The target is a bacterial antibiotic biosynthesis monooxygenase.

Target sequence: MIARHWRGWTTPENADAYESLLLTHILPGIEKIEGHCGGYLLRKDEPSEVEFIVLNLFDSLDAVKRFAGPDYSVALFEPEALALLSRVETAASHYEVRRAGSSDPDGK

Starting nanobody: QLQLVESGGGLVQAGGSLRLSCTASGSDFLMGWFRQGPGKEREFVAYIYVKTGSTYYADSVKGRFTISRDNAKNTLYLQMNSLKSEDTAVYYCAAIGPKPEGPLVWGKGTRVTVSS

This is the structural model for those sequences.
Amino acid sequence: MIARHWRGWTTPENADAYESLLLTHILPGIEKIEGHCGGYLLRKDEPSEVEFIVLNLFDSLDAVKRFAGPDYSVALFEPEALALLSRVETAASHYEVRRAGSSDPDGK
Amino acid sequence: QLQLVESGGGLVQAGGSLRLSCTASGSDFLMGWFRQGPGKEREFVAYIYVKTGSTYYADSVKGRFTISRDNAKNTLYLQMNSLKSEDTAVYYCAAIGPKPEGPLVWGKGTRVTVSS
Repeated sequence: MIARHWRGWTTPENADAYESLLLTHILPGIEKIEGHCGGYLLRKDEPSEVEFIVLNLFDSLDAVKRFAGPDYSVALFEPEALALLSRVETAASHYEVRRAGSSDPDGK
Repeated sequence: QLQLVESGGGLVQAGGSLRLSCTASGSDFLMGWFRQGPGKEREFVAYIYVKTGSTYYADSVKGRFTISRDNAKNTLYLQMNSLKSEDTAVYYCAAIGPKPEGPLVWGKGTRVTVSS
């Protein structure tokens, strides 16, 4: 299992619009990729900027490549996201998942 | 430090052509054009990945506009053909600046007015 980690930032004014774009458009598109097996959207609000972490789990590197192509570390951008972002990581980081725990309050 | 200087805007008749230029030193990742029409939100026009040359276009401009980059001159172009009145807008150059900050940097804009 491979975790793909990416970070982007917005101004406070654009944060809710960007989160909505992620939840309603961007993430649903990624979740349809064969071999996608979970993920997290993380948000940290600070006075001058809001940080987003997009963490997607794929069952293999081949699944990551189905999403991101052969140069899979290069960050991909929806055009509408570029209008909302203030700064970005140009590459995503990839990690082998060694353990996935579930102490989720939802009882799963 | 990434700096963006736009030029090439003006008044043009419908059906005409213009070429916009944006000089941008220091960007080696992603560059693009956005526009804002009167009373409208800023909308995407086109972008290009500098390294691969891969391009993406808004549906409203496909087949009429061409984005390109001259790497030797550090210049981004937007060739606009078959202009329509709905293309009237301020056109903004944008680029992603260098690591680690990776800021989105915007030009001041150049005005394009398409008259019938």

The site spans a target helix (P79, L82, A83), strands (R7, W9, S86 to E89) and loops (V74 to F77, L85, T90). Below, residues belong to the binder unless marked as the target's, and numbering is sequential rather than by an antibody scheme. All structures and outcomes are computed predictions, untested by experiment.

Each mutant is built on and compared with the running best, initially the starting nanobody.

## Mutant 1: L30W

Q: L30 rests against target L82. Does L30W help or harm predicted binding?

A: It harms it greatly. Tryptophan still meets target L82, but is probably too bulky for this space.

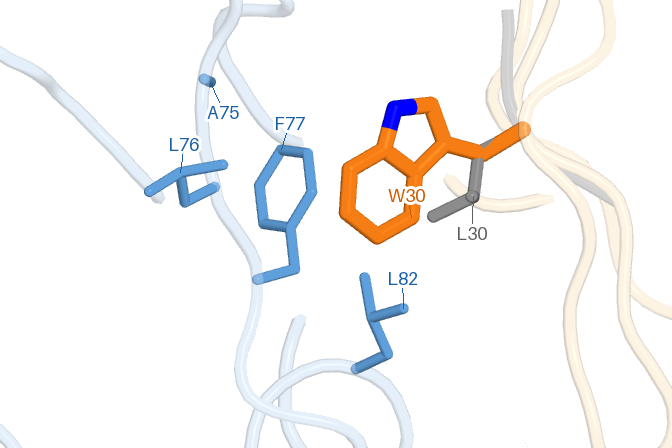
L30W near target A75, L76, F77 and L82, with the old side chain gray, the new one orange and target residues blue. Each close-up shows one of several predicted models, with close polar atoms joined by dashes; the text follows the consensus of the predictions, so the two can differ.

## Mutant 2: Y49L and G102F

Q: Y49 hydrogen-bonds to the backbone of target A75, and G102 pairs backbones with target V88. Which way does predicted binding move with Y49L plus G102F?

A: Downward. L49 has no steady contact, while F102 keeps the backbone bond and leans on target V88 and T90. Either substitution could be responsible.

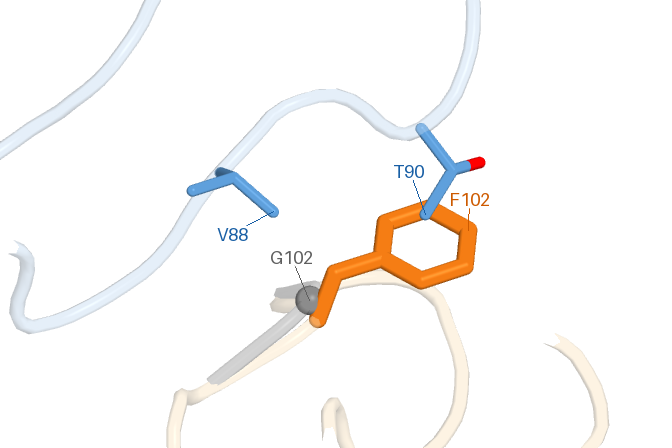
G102F with target V88 and T90.

## Mutant 3: P103D

Q: P103 grazes target S86 and R87. Would P103D make the modelled complex more or less stable?

A: About equally stable, so proline stays. Aspartate is just as peripheral, forming no salt bridge with target R87.

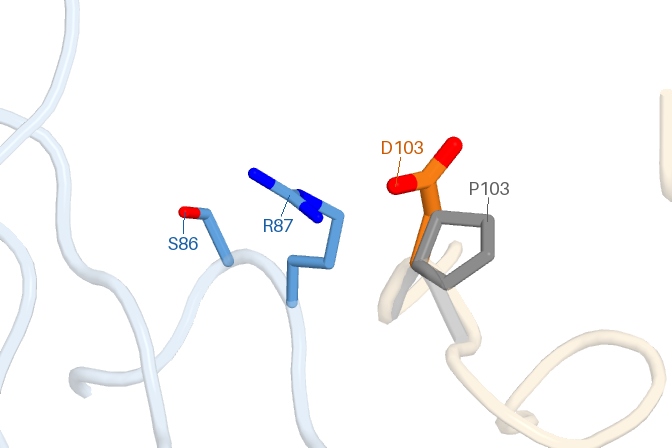
P103D beside target S86 and R87.

## Mutant 4: Y49F and I96H

Q: Y49 bonds to target A75, and I96 lies against target V88. Is Y49F with I96H predicted to be better, worse or tied?

A: Far worse, with no reliable placement on the target. Losing a hydroxyl, putting a polar ring against valine, or both could explain it.

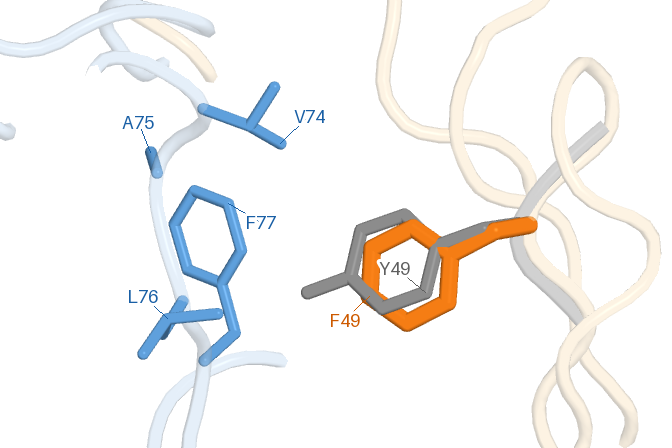
Y49F laid onto the earlier design's pose, with target V74 to F77.

## Mutant 5: F29A and L104N

Q: F29 contacts target V74, F77 and T90. L104 nestles against target L82, L85 and S86, pairing backbones with the last. Do F29A and L104N together help or harm predicted binding?

A: They harm it severely, leaving the pose uncertain. Both remove hydrophobic surface, a likely cause, though their effects are not separated here.

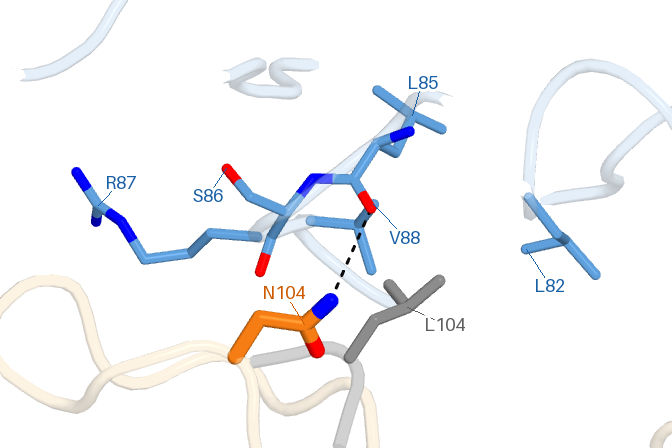
L104N with target L82 and L85 to V88.

## Mutant 6: L104W

Q: L104 sits where the target's helix and strand meet, by target L82, L85 and S86. Where does L104W send predicted binding?

A: Sharply downward, and no dependable pose emerges. Hydrophobicity alone seems insufficient: the side chain must also fit.

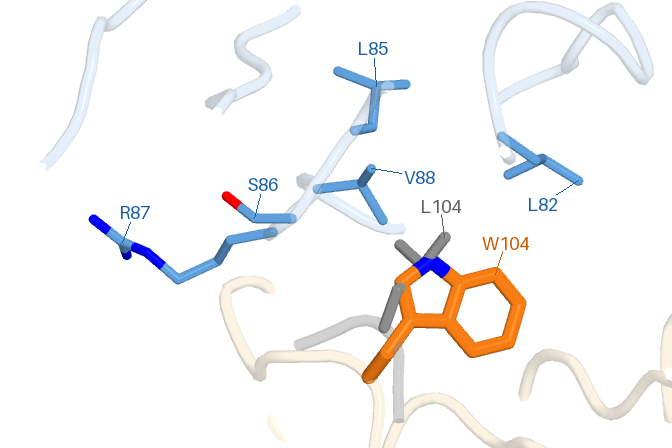
L104W with target L82 and L85 to V88.

## Mutant 7: F29S

Q: F29 covers target V74, F77 and T90. Is the modelled complex more or less stable with F29S?

A: Much less stable, with no trustworthy arrangement. Small, polar serine presumably cannot replace a ring on this largely nonpolar patch.

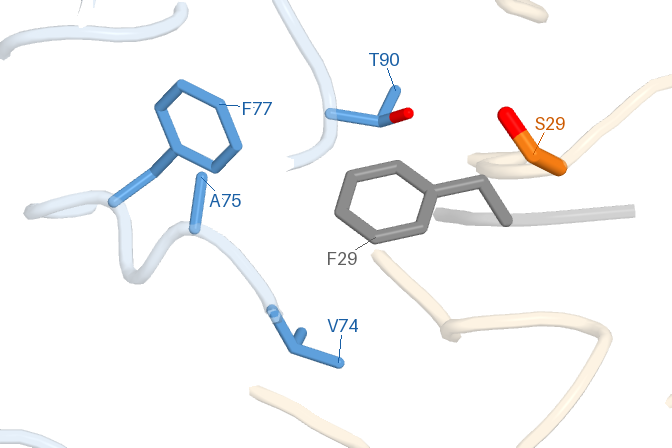
F29S with target V74, A75, F77 and T90.

## Mutant 8: E101F

Q: E101 brushes target R87 and V88. What is the prediction for E101F: better, worse or a tie?

A: A tie, so glutamate stays. The ring reaches target W9 and E89, showing that added contact need not improve a design.

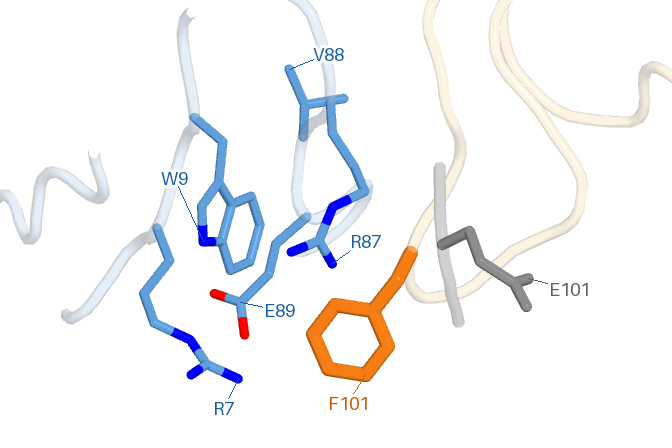
E101F with target R7, W9 and R87 to E89.

## Mutant 9: Y49G

Q: Y49 hydrogen-bonds to the main chain of target A75. Does Y49G help or harm predicted binding?

A: It harms it badly, and the binder's placement becomes uncertain. Glycine removes both ring and hydroxyl, and may also loosen the binder's backbone.

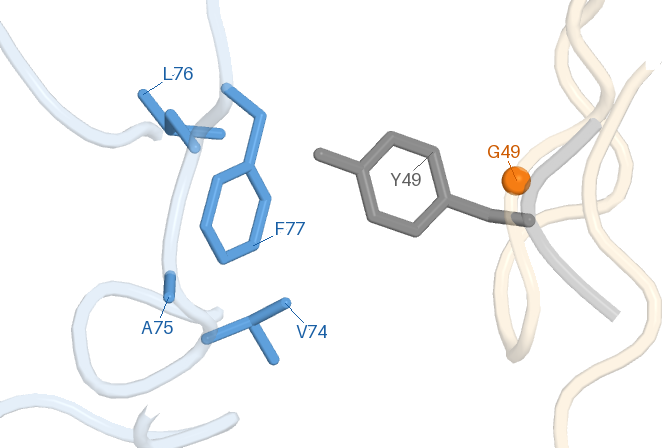
Y49G laid onto the earlier design's pose, with target V74 to F77.

## Mutant 10: T52S and G97E

Q: Neither T52 nor G97 steadily contacts the target. Which way does predicted binding move with T52S plus G97E?

A: Upward, making this the running best. S52 still lacks steady contact and E97 only skims target T90, but F34 gains contact with target A83, and K99 a backbone hydrogen bond to target T90. The benefit may be indirect, and neither substitution can be credited alone.

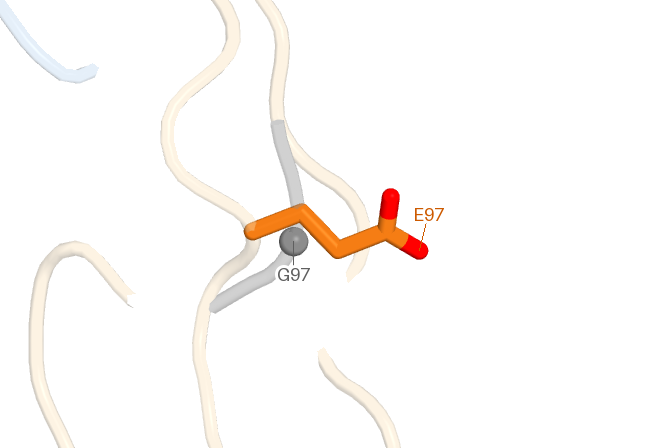
G97E, with no target residue close enough to draw.

## Mutant 11: P98D

Q: P98 has no lasting target contact. Would P98D make the modelled complex more or less stable?

A: More stable, and it joins the running best. D98 has no lasting contact either, so contacts do not explain the gain. Removing proline may let the loop relax.

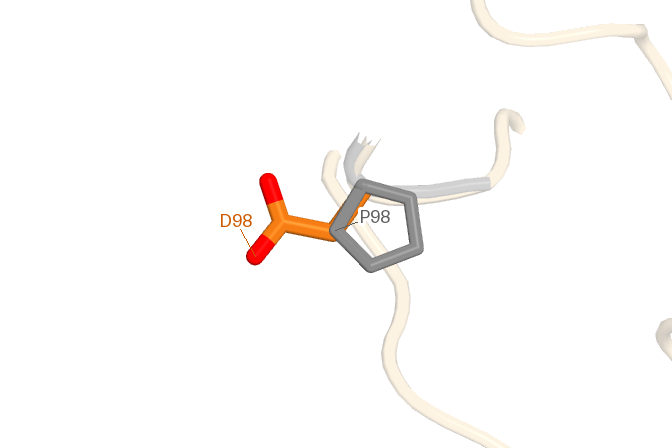
P98D, with no target residue near enough to show.

## Mutant 12: P100T

Q: P100 now pairs backbones with target T90. Is P100T predicted to be better, worse or tied?

A: Tied, and proline stays. Threonine makes the same bond, suggesting that the backbone matters more here than the side chain.

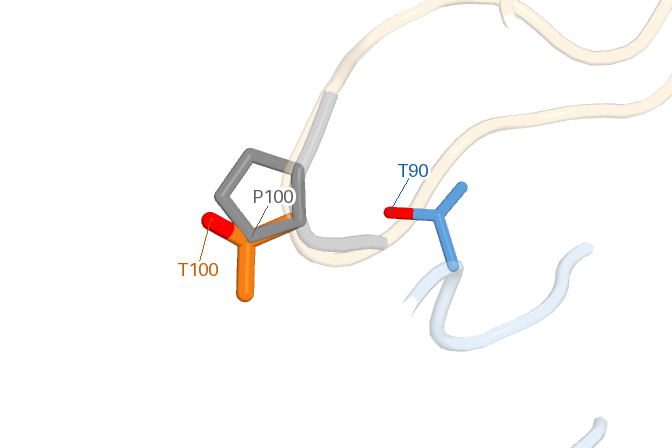
P100T beside target T90.

## Mutant 13: G102F

Q: G102 shares a backbone hydrogen bond with target V88. Does G102F alone help or harm predicted binding?

A: It harms it greatly. The bond survives, but L104 loses its packing against target L85, S86 and V88. The ring probably disturbs how this stretch lies on the target, and may also have hurt mutant 2.

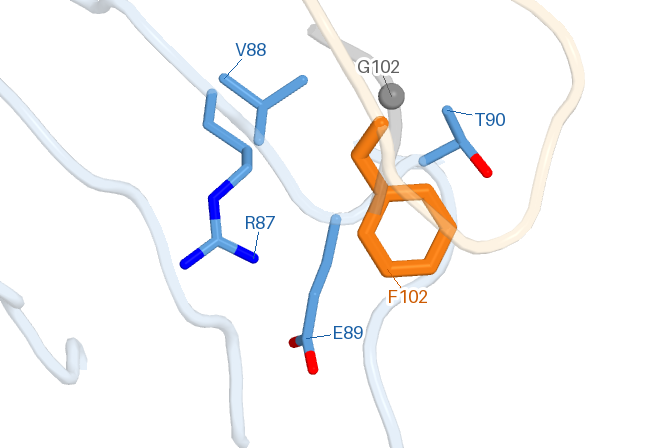
G102F with target R87 to T90.

## Mutant 14: F29Y

Q: F29 lies on target V74, F77 and T90. Where does F29Y take predicted binding?

A: Steeply downward. Tyrosine hydrogen-bonds to the backbones of target A75 and T90 and retains some packing, but loses target V74. Accommodating the hydroxyl may cost more than its bonds repay.

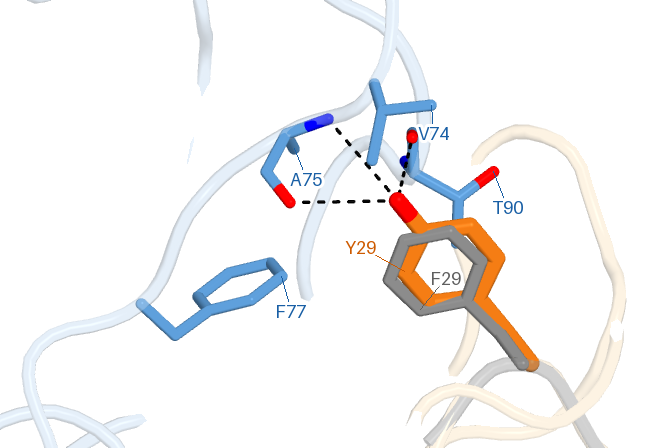
F29Y with target V74, A75, F77 and T90.

## Mutant 15: P103N

Q: P103 lightly touches target S86 and R87. Is the modelled complex more or less stable with P103N?

A: More stable, so N103 enters the running best. Its contacts remain slight, and Y49 loses its hold on target V74 and A75, leaving the gain unexplained. Proline removal alone seems insufficient, since aspartate tied in an earlier background.

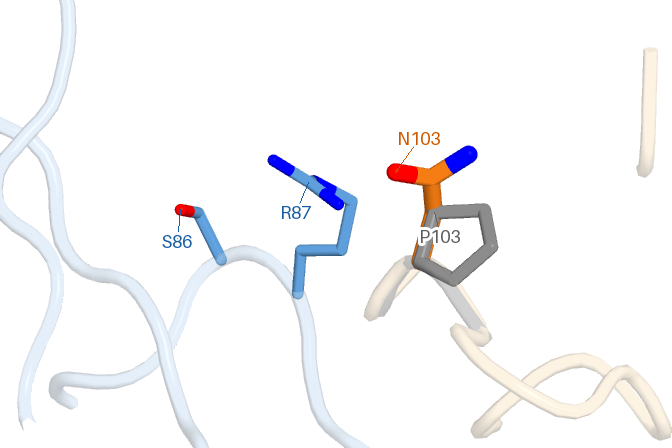
P103N beside target S86 and R87.

## Mutant 16: E101R

Q: E101 now forms salt bridges with target R7 and R87, rests on target W9 and sits near the like-charged target E89. What is the prediction for E101R: better, worse or a tie?

A: A tie, and glutamate stays. Arginine keeps the tryptophan contact but faces both target arginines. With charges of both signs nearby, the salt bridges may contribute little overall.

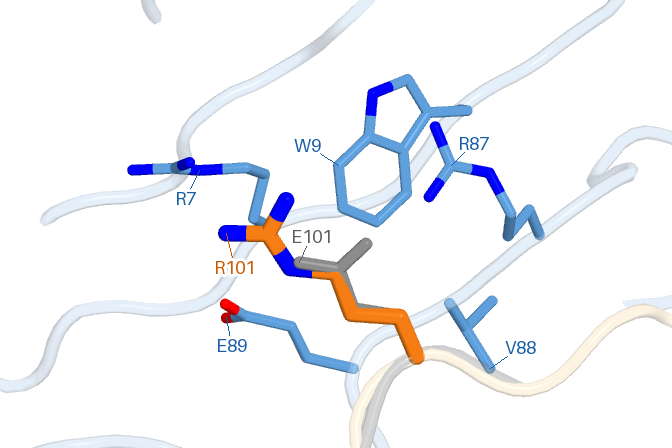
E101R with target R7, W9 and R87 to E89.

## Mutant 17: L30D

Q: L30 now only grazes target F77 and L82. Does L30D help or harm predicted binding?

A: It harms it severely. D30 just reaches target F77, with which F29 loses its packing and Y47 its hydrogen bond. F34 gains target A83, and K51 gains target V74 and a salt bridge to target D71, but these do not compensate. A charge beside this nonpolar patch probably shifts the interface.

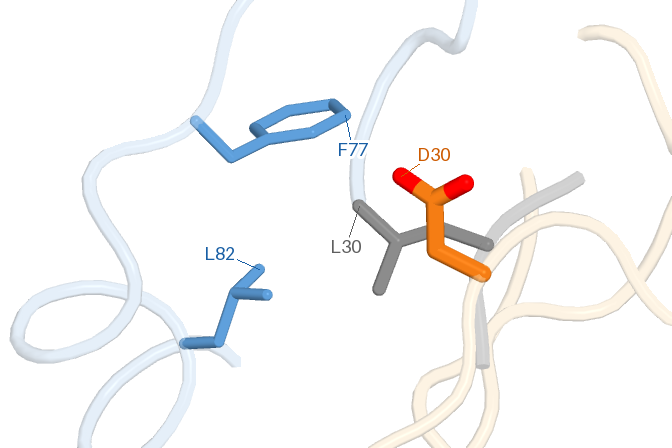
L30D with target F77 and L82.

## Mutant 18: N103D and L104I

Q: N103 skims target S86 and R87, while L104 contacts target L82, L85, S86 and V88. Which way does predicted binding move with N103D plus L104I?

A: It stays roughly flat, so neither is kept. D103 remains peripheral. I104 loses target V88 but retains the backbone bond to target S86, and I96 gains target L82. Isoleucine's similar size and character probably make it tolerable.

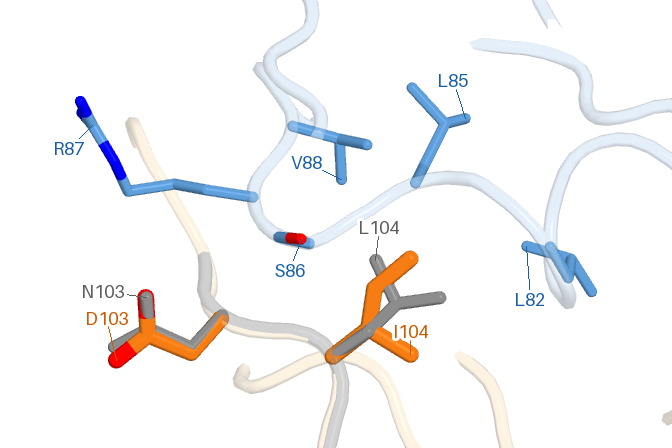
N103D and L104I with target L82 and L85 to V88.

## What this target wants

The best design overall is mutant 15, carrying T52S, G97E, P98D and P103N. It is predicted to bind far better than the start, with a confidently modelled interface.

Final sequence: QLQLVESGGGLVQAGGSLRLSCTASGSDFLMGWFRQGPGKEREFVAYIYVKSGSTYYADSVKGRFTISRDNAKNTLYLQMNSLKSEDTAVYYCAAIEDKPEGNLVWGKGTRVTVSS

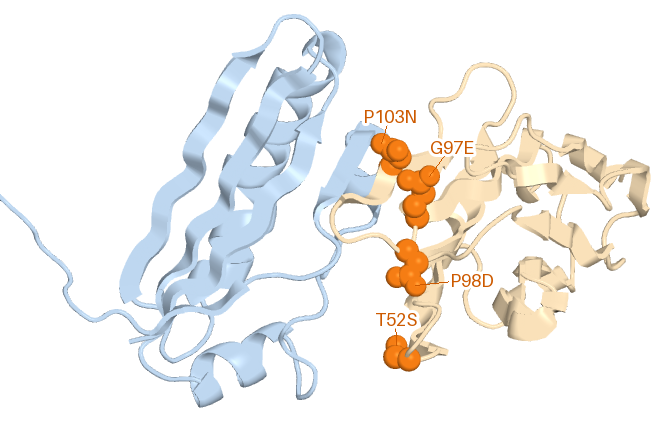
The final complex, with the target pale blue, the binder pale orange and side chains that differ from the start as orange spheres.

The predictions favor closely fitted hydrophobic side chains: phenylalanine at 29 against target V74, F77 and T90, leucine at 30, and leucine or perhaps isoleucine at 104 beside target L82 and L85. I96 contacts target F77 and V88, while Y47 and Y49 hydrogen-bond to the backbone of target F77. F34, F44, Y47 and W106 cover the target helix, though no mutant tests them.

Backbone hydrogen bonds from positions 99, 100, 102 and 104 secure the binder along target S86, V88 and T90. Here the predictions favor glycine at 102, aspartate at 98 and asparagine at 103, along with the S52 and E97 pair. Positions 100 and 101 tolerate the substitutions tried, and all the retained substitutions sit where direct contact is slight or absent.

The predictions argue against large rings at 30, 102 or 104, negative charge at 30, serine or tyrosine at 29, and glycine at 49. New hydrogen bonds or salt bridges are not expected to make up for disturbed hydrophobic packing at this site.